# Antibody mutations at the C-terminal surface of bS18

A helical methionine stood out at the modelled antibody site on bacterial bS18, a protein of the small ribosomal subunit. The heavy domain (VH) of the starting Fv gathered around it, while the light domain (VL) followed the target's C-terminal tail. All structures and binding outcomes described here were predicted computationally, not measured.

Target sequence: MAKTGYRRFRPRVKVCYFCKEKIEEIDYKDVETLKKFLTPRGKILPRRNTGVCAKHQRQLARAIKRAREMALLPYIVY

Starting Fv: VH: QVQLVQSGAEVKKPGASVKVSCKAFGYTFTKSLIHWVRQAPGQGLEWVGWILPSDGFTNYAQKFQGRVTMTRDTSISTAYMELSRLRSDDTAVYYCARKGLKTPALDIWGQGTMVTVSS VL: DIQMTQSPSSVSASVGDRVTIACRASESIDLGLNWYQQRPGKAPQLLIYAASKLQSGVPSRFSGSGSGTDFTLTINSLQPEDFATYYCQQGYIGPLTFGGGTKLEIK

In silico complex, binder last:
């Protein structure tokens, strides 16, 4: 909880990164791209924070799961 | 029955290369990572790297970058590890091991291949 | 790279004893710790994965515990076949790393 004032709210850009970049299939080996959509603890960021479309969000989840299995990303046990 | 069977022992001189094979039986070779782990005499286990057989993607320990090459031949369910510019401290047993599909660990190991590097 | 430190490096024990082996990671690996047993002249065999889950066929006298950085392997009621070297290994993030091993010897 902030001690003073209001945090500055700015409109979230709701453009899907993968659609904008014309990426049809998300590559689990592209770790640098996948990391953009993870919290510091390695959890997948929700769509409301990233603007990733539903189609690409499903692909992203599969790609991240596979990258975790390959130890390219941290393996998170829940 | 699931198993990994490795090629036989090798004796090499310093500066040479060695290529160790690892043939998979009893499971779908392309669905699991093959890791390579070595063990010098009387020493612990050291991770060398892995290969994903489906697309040949590899990941190597920094120590071996530039000297190790991992390949596979999916038609015969066989993985390979080649180590070049051999030194005496490369003398070790080299193991291949599978990362399990449901078990996030190395659940099946080959019998090991002794590589001896001496003058 | 995540360093894995095992202690003790060796332990001398008798059949029937309870033995505890420690493994510490240099940074948190969550539950991403595996334990392997290696009998002399043999390949390692998986005992425990995800810190505490027994691999199929492993006797219930083996147990694992811990999370984050501190992990323990416990062997209750030691048997003759348990005299071997034990390795921890982090499977959390590449490059994968092993502990230095703990040799369990008969007293």
């Amino acid at each position: 909880m902030a001690k003073t004032g209001y945090r500055r709210f700015r409109p979230r850009v709701k453009v899907c990164y993968f659609c904008k970049e014309k990426i049809e299939e998300i590559d689990y080996k592209d770790v640098e791209t996948l990391k953009k959509f993870l919290t510091p603890r390695g959890k997948i960021l929700p769509r409301r924070n990233t603007g990733v479309c539903a189609k690409h969000q499903r692909q992203l989840a599969r790609a991240i799961k596979r990258a975790r299995e390959m130890a390219l990303l941290p393996y998170i046990v829940y | 029955q699931v198993q990994l069977v490795q090629s036989g022992a090798e004796v090499k001189k310093p500066g040479a290369s060695v290529k160790v094979s690892c043939k998979a039986f009893g499971y779908t070779f392309t669905k699991s990572l093959i890791h390579w782990v070595r063990q010098a005499p009387g020493q612990g286990l050291e991770w060398v790297g892995w290969i994903l057989p489906s697309d040949g993607f590899t990941n190597y320990a920094q120590k071996f970058q530039g000297r190790v090459t991992m390949t596979r031949d999916t038609s015969i369910s066989t993985a390979y590890m080649e180590l070049s510019r051999l030194r005496s401290d490369d003398t070790a047993v080299y193991y291949c091991a599978r990362k399990g599909l449901k078990t996030p660990a190395l659940d099946i190991w080959g019998q090991g291949t002794m590589v001896t590097v001496s003058s | 790279d995540i360093q894995m430190t095992q202690s003790p490096s060796s332990v001398s024990a008798s059949v029937g004893d309870r033995v505890t082996i420690a493994c510490r990671a240099s940074e948190s690996i969550d539950l991403g710790l595996n334990w392997y047993q290696q009998r002399p002249g043999k390949a390692p065999q998986l005992l425990i994965y995800a810190a505490s889950k027994l691999q199929s066929g492993v006797p219930s006298r083996f147990s694992g515990s811990g999370s984050g950085t501190d992990f323990t392997l416990t062997i209750n009621s030691l048997q003759p076949e348990d005299f071997a070297t034990y390795y921890c290994q982090q499977g959390y993030i590449g490059p994968l790393t092993f502990g230095g091993g703990t040799k369990l010897e008969i007293k």

Numbering is sequential along each chain, and residues without a VH or VL label belong to the target. Each round mutated the current lead, initially the starting Fv, and mutations were carried forward only where stated.

## CDR-H2 and CDR-L3

In round 1, VH F57Y left predicted binding about the same. The phenylalanine had rested against K29, and the tyrosine reached Y28 as well, but the salt bridge between VH D55 and K29 disappeared. The gain and loss may have cancelled.

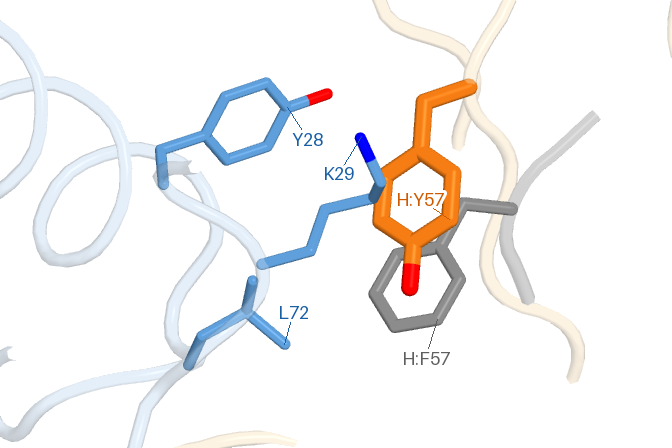
VH F57Y beside Y28, K29 and L72, with the old side chain gray, the new one orange and target residues blue. Only one of the repeated predictions is pictured each time, with dashes for its possible hydrogen bonds; some don't hold up in repeat predictions, and the text doesn't count them.

Round 2 paired VL G91T with VL L96D, and the modelled interaction got weaker. The original residues had only grazed Y75 and A71, respectively. The variant could not be placed reliably on the target, though a carboxylate near the nonpolar A71 may have been unfavorable.

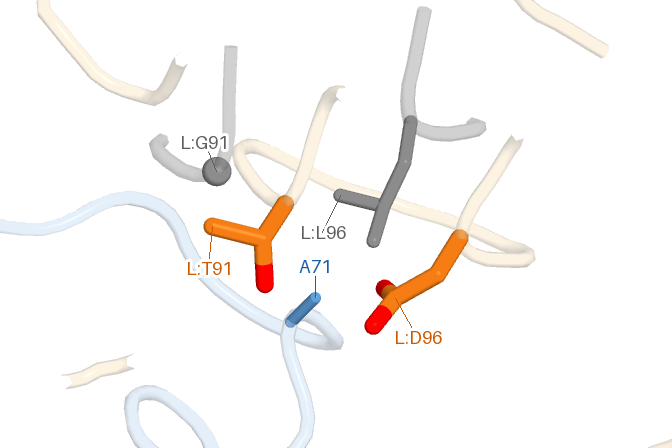
VL G91T and VL L96D with target A71.

VH L52V, VH F57R and VL Y92R, combined in round 3, were predicted to destabilize the complex. VH L52 had contacted Y28 and M70, VH F57 had met K29, and VL Y92 had lain against P74 and Y75. No dependable binding geometry emerged. Replacing two rings with arginines plausibly cost packing and brought positive charge near K29.

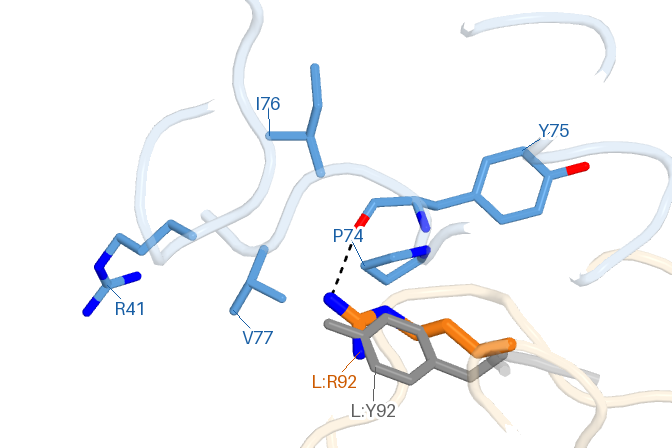
VL Y92R with R41 and the P74 to V77 stretch.

The round 4 variant, VH D55G with VL G91L, was predicted to bind worse. Glycine removed the carboxylate that had hydrogen-bonded to Y28 and paired with K29, while leucine added bulk near Y75. The resulting arrangement was uncertain, and the two effects could not be separated.

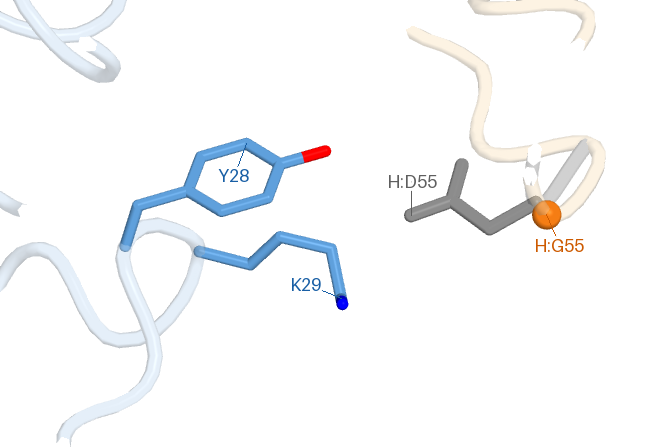
VH D55G near Y28 and K29, with the variant superimposed on the current lead's pose.

With VH L52Y in round 5, the modelled interaction became much stronger, and this variant became the current lead. Tyrosine kept the leucine's contacts with Y28 and M70 and extended to R66. Its larger, flat side chain probably covered this helical surface more fully, with a polar tip suited to a charged neighborhood.

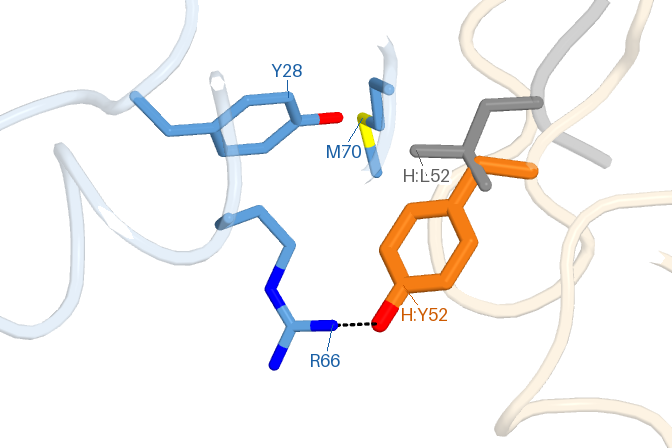
VH L52Y among Y28, R66 and M70.

## The M70 patch and the adjoining loop

Round 6 introduced VH L33I and VL D30G, which weakened the modelled interaction. Isoleucine still lay against M70, whereas glycine gave up the aspartate's marginal contact with I76 and V77. These small differences did not clearly explain the decline.

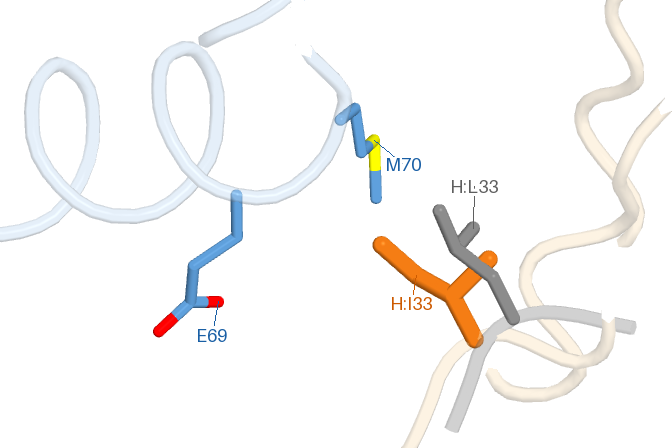
VH L33I next to E69 and M70.

In round 7, VL L31K, VL I93F and VL G94V were together predicted to stabilize the complex, and all three were carried forward. Phenylalanine added L72 to the isoleucine's contacts with L73 and P74. Valine preserved the backbone hydrogen bond to A71 and also packed against that residue, while lysine only brushed V77, where leucine had sat closely. Better coverage of the nonpolar loop probably outweighed that loss, although no mutation was tested alone.

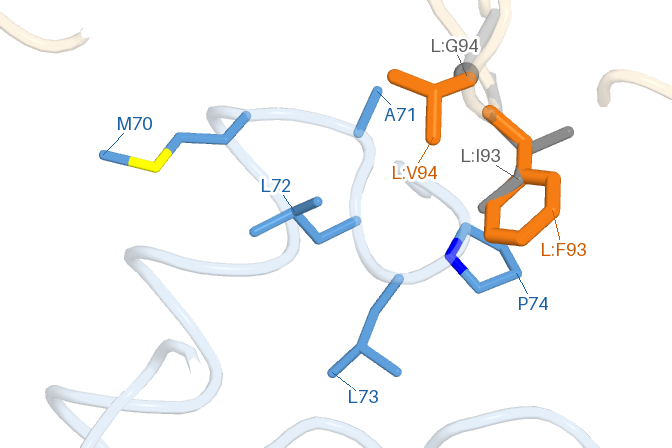
VL I93F and VL G94V along the target segment from M70 to P74.

## The Y28–K29 edge and the tail around P74

VH D55R, the sole mutation of round 8, was predicted to destabilize the complex severely. Aspartate had formed a hydrogen bond with Y28 and a salt bridge with K29; the arginine variant had no reliable placement. A long, positive side chain likely both broke this pairing and repelled the lysine.

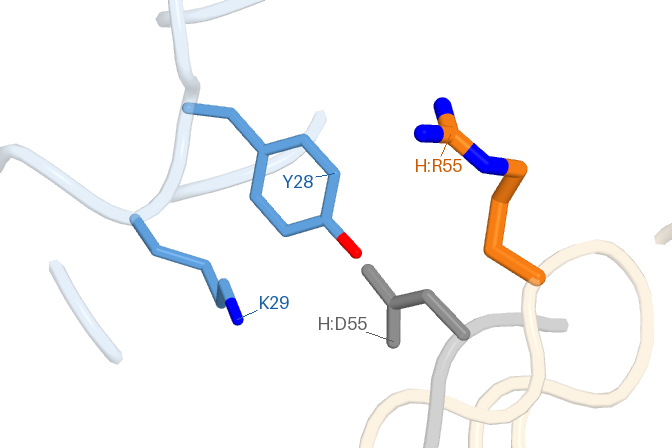
VH D55R beside Y28 and K29.

Round 9 combined VH Y52S, VH F57A and VL L96R, and predicted binding was far worse. In the current lead, VH Y52 now packed only against M70, VH F57 covered Y28 and K29, and VL L96 skimmed A71. The new contacts could not be established, but losing both rings or adding charge near A71 could have been responsible.

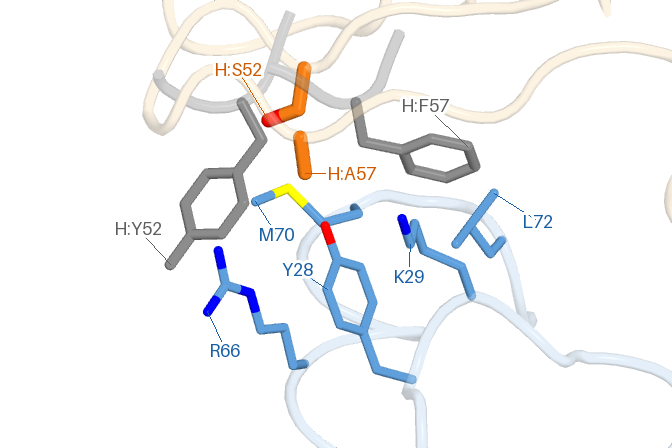
VH Y52S and VH F57A with Y28, K29, R66, M70 and L72.

After VH Y52F, VL G91S and VL Y92P in round 10, the modelled interaction was much weaker, and its geometry was unresolved. VL Y92 had shared a backbone hydrogen bond with Y75, which proline, lacking an amide hydrogen and restricting the backbone, may have disrupted. The missing hydroxyl at VH 52 or the serine near A71 and Y75 could also have contributed.

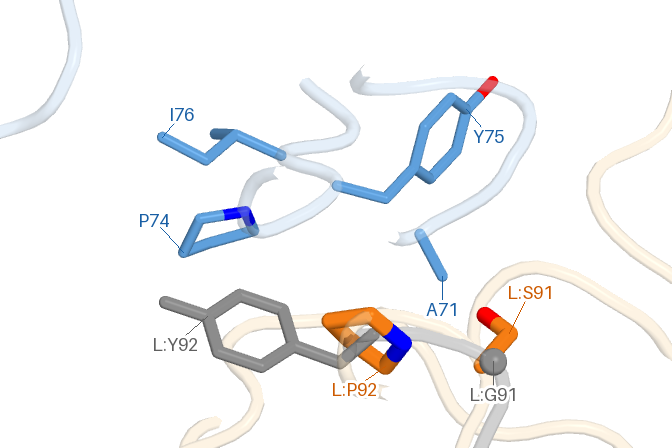
VL Y92P and VL G91S near A71, P74, Y75 and I76, overlaid on the current lead's pose.

The round 11 variant carried VH F57D, VH K99H and VL F93L and was predicted to bind much worse. Aspartate stayed against K29 but lost Y28, and leucine held L73 and P74 but lost L72. Histidine retained the lysine's hydrogen bond to the E69 backbone. Reduced packing offered one explanation, without excluding a cost from the histidine.

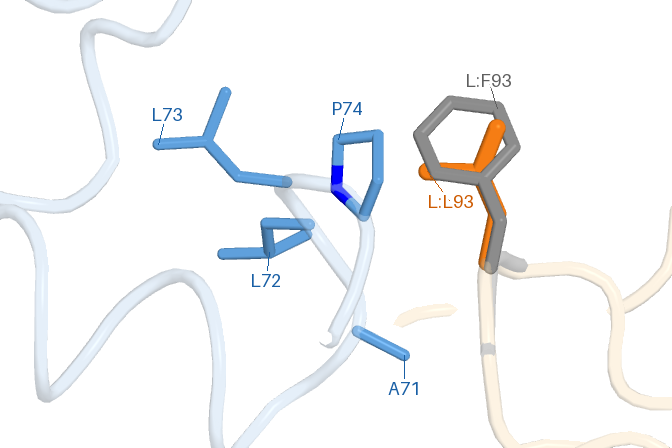
VL F93L alongside A71, L72, L73 and P74.

Round 12 brought VH D55V, VL Y92I and VL F93T, which greatly weakened the modelled interaction. They removed the polar partner of Y28 and K29 and the two rings spanning L72 to Y75. No trustworthy arrangement was obtained, perhaps because both ends of the interface were disturbed at once.

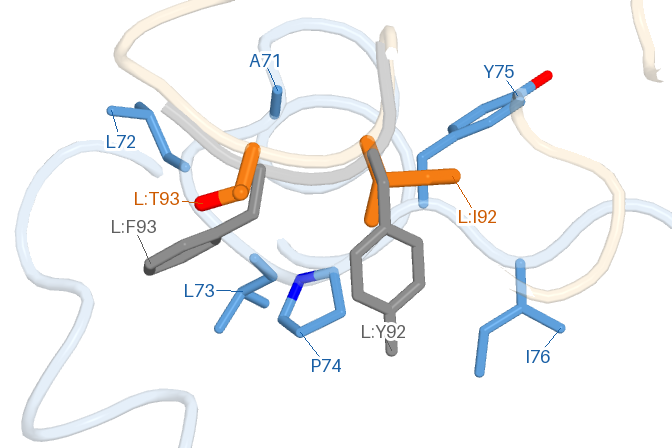
VL Y92I and VL F93T along A71 to I76, with the variant placed in the current lead's pose.

In round 13, VH Y52Q and VL Y92W were predicted to destabilize the complex markedly. The VH tyrosine had covered M70, and the VL tyrosine P74 and Y75; where their replacements sat remained uncertain. Glutamine may have offered too little nonpolar surface, or tryptophan may have been too bulky for the tail.

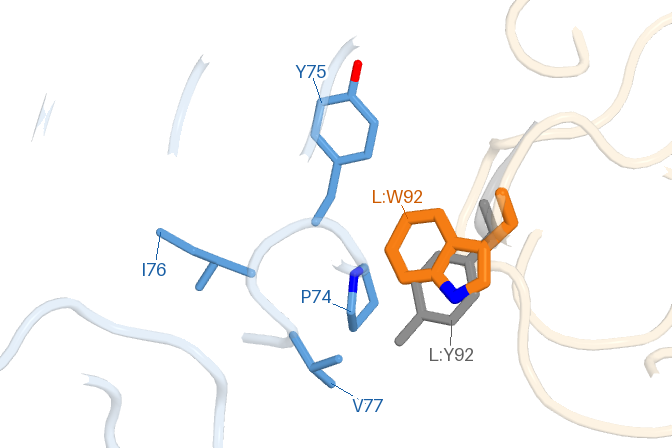
VL Y92W beside P74, Y75, I76 and V77.

## CDR-H3 and the surroundings of Y75

VH G100R and the reversion VL K31L gave worse predicted binding in round 14. Neither new residue contacted the target consistently, so leucine did not recover its earlier hold on V77. Elsewhere, VH L101 gained contact with R66 and M70, but VH K102 approached the similarly charged K65. Y75 lost both its packing with VH P104 and its backbone bond to VL Y92, suggesting an unfavorable shift of the loops.

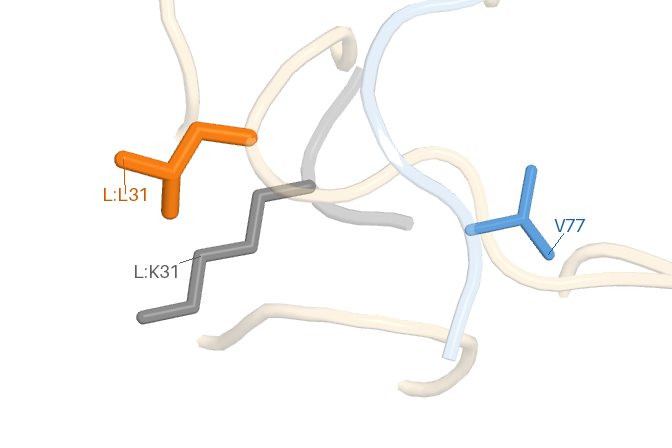
VL K31L with target V77.

Round 15 tested VH K99H alone, and the modelled interaction got much weaker. Lysine had donated a hydrogen bond to the E69 backbone, whereas the shorter, mostly neutral histidine scarcely reached that residue. Histidine had kept this bond in the poorly performing round 11 variant, however, so lysine's charge or shape may have mattered more than the bond itself.

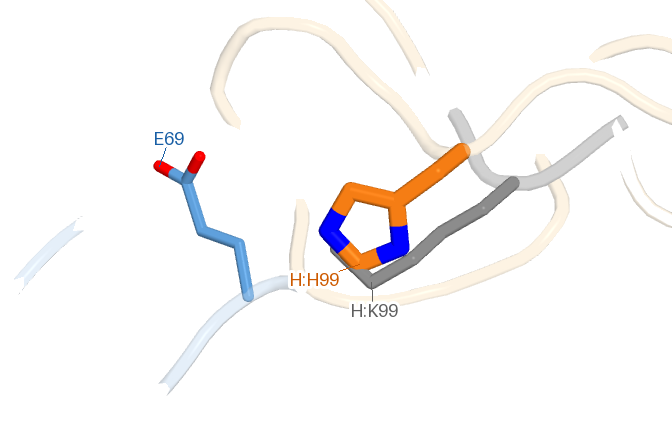
VH K99H with target E69.

In round 16, VL G91I and the reversion VL F93I were predicted to stabilize the complex, and both were kept. VL I91 settled against Y75, which glycine had only grazed. VL I93 retained L73 and P74 but released L72, and VH K99 lost its bond to E69. The added Y75 packing may have outweighed these losses. Threonine, leucine and serine at VL 91 had appeared in variants predicted to bind worse, but always alongside other mutations.

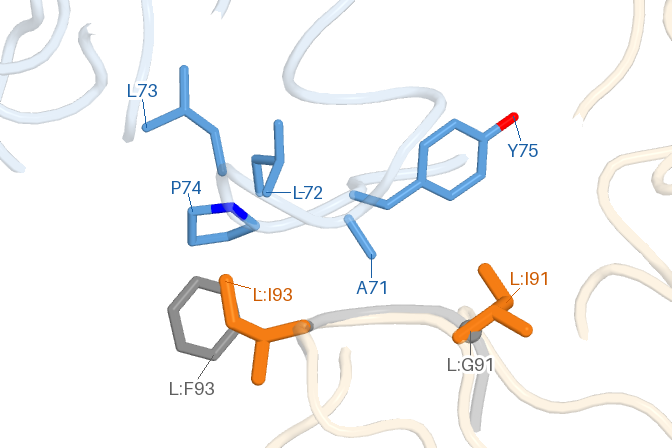
VL F93I and VL G91I along the target segment from A71 to Y75.

## The interface as a whole

The best design overall was the round 16 variant: VH: QVQLVQSGAEVKKPGASVKVSCKAFGYTFTKSLIHWVRQAPGQGLEWVGWIYPSDGFTNYAQKFQGRVTMTRDTSISTAYMELSRLRSDDTAVYYCARKGLKTPALDIWGQGTMVTVSS VL: DIQMTQSPSSVSASVGDRVTIACRASESIDKGLNWYQQRPGKAPQLLIYAASKLQSGVPSRFSGSGSGTDFTLTINSLQPEDFATYYCQQIYIVPLTFGGGTKLEIK

It differed from the starting Fv by VH L52Y, VL L31K, VL G91I and VL G94V and was predicted to bind far better, with moderate confidence in the modelled interface.

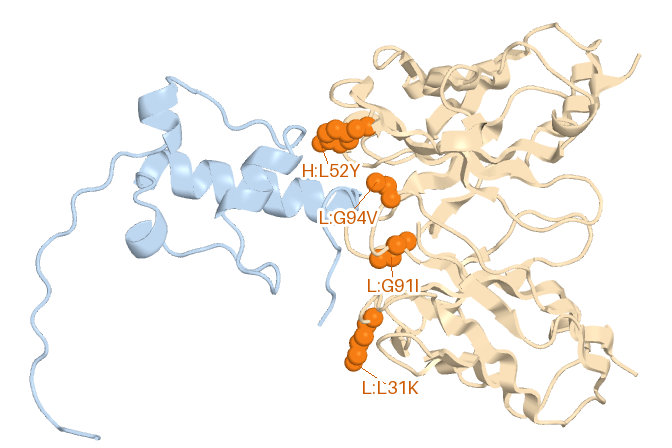
The final complex, with the target pale blue, the Fv pale orange and side chains that differ from the start shown as orange spheres.

The predictions favored a nonpolar, aromatic enclosure for M70, formed by VH L33, VH W50 and VH Y52, with the tryptophan also hydrogen-bonding to the M70 backbone. Tyrosine at VH 52 was the only improvement isolated to one mutation. At Y28 and K29, they favored aspartate at VH 55, which finally kept only its Y28 bond, beside phenylalanine or tyrosine at VH 57. Lysine was preferred to histidine at VH 99.

Along the tail, the favored pattern combined backbone pairing with hydrophobic cover. VL Y92 and VL V94 bonded to the backbones of Y75 and A71, VL I91 and VH P104 met Y75, and VL I93 covered L73 and P74. VL D30 and VL A50 held V77. The predictions argued most directly against arginine at VH 55 and histidine at VH 99. Less certainly, because those mutations came in groups, they disfavored charge at VL 96, removing the ring at VH 57, and replacing the tyrosines at VH 52 and VL 92.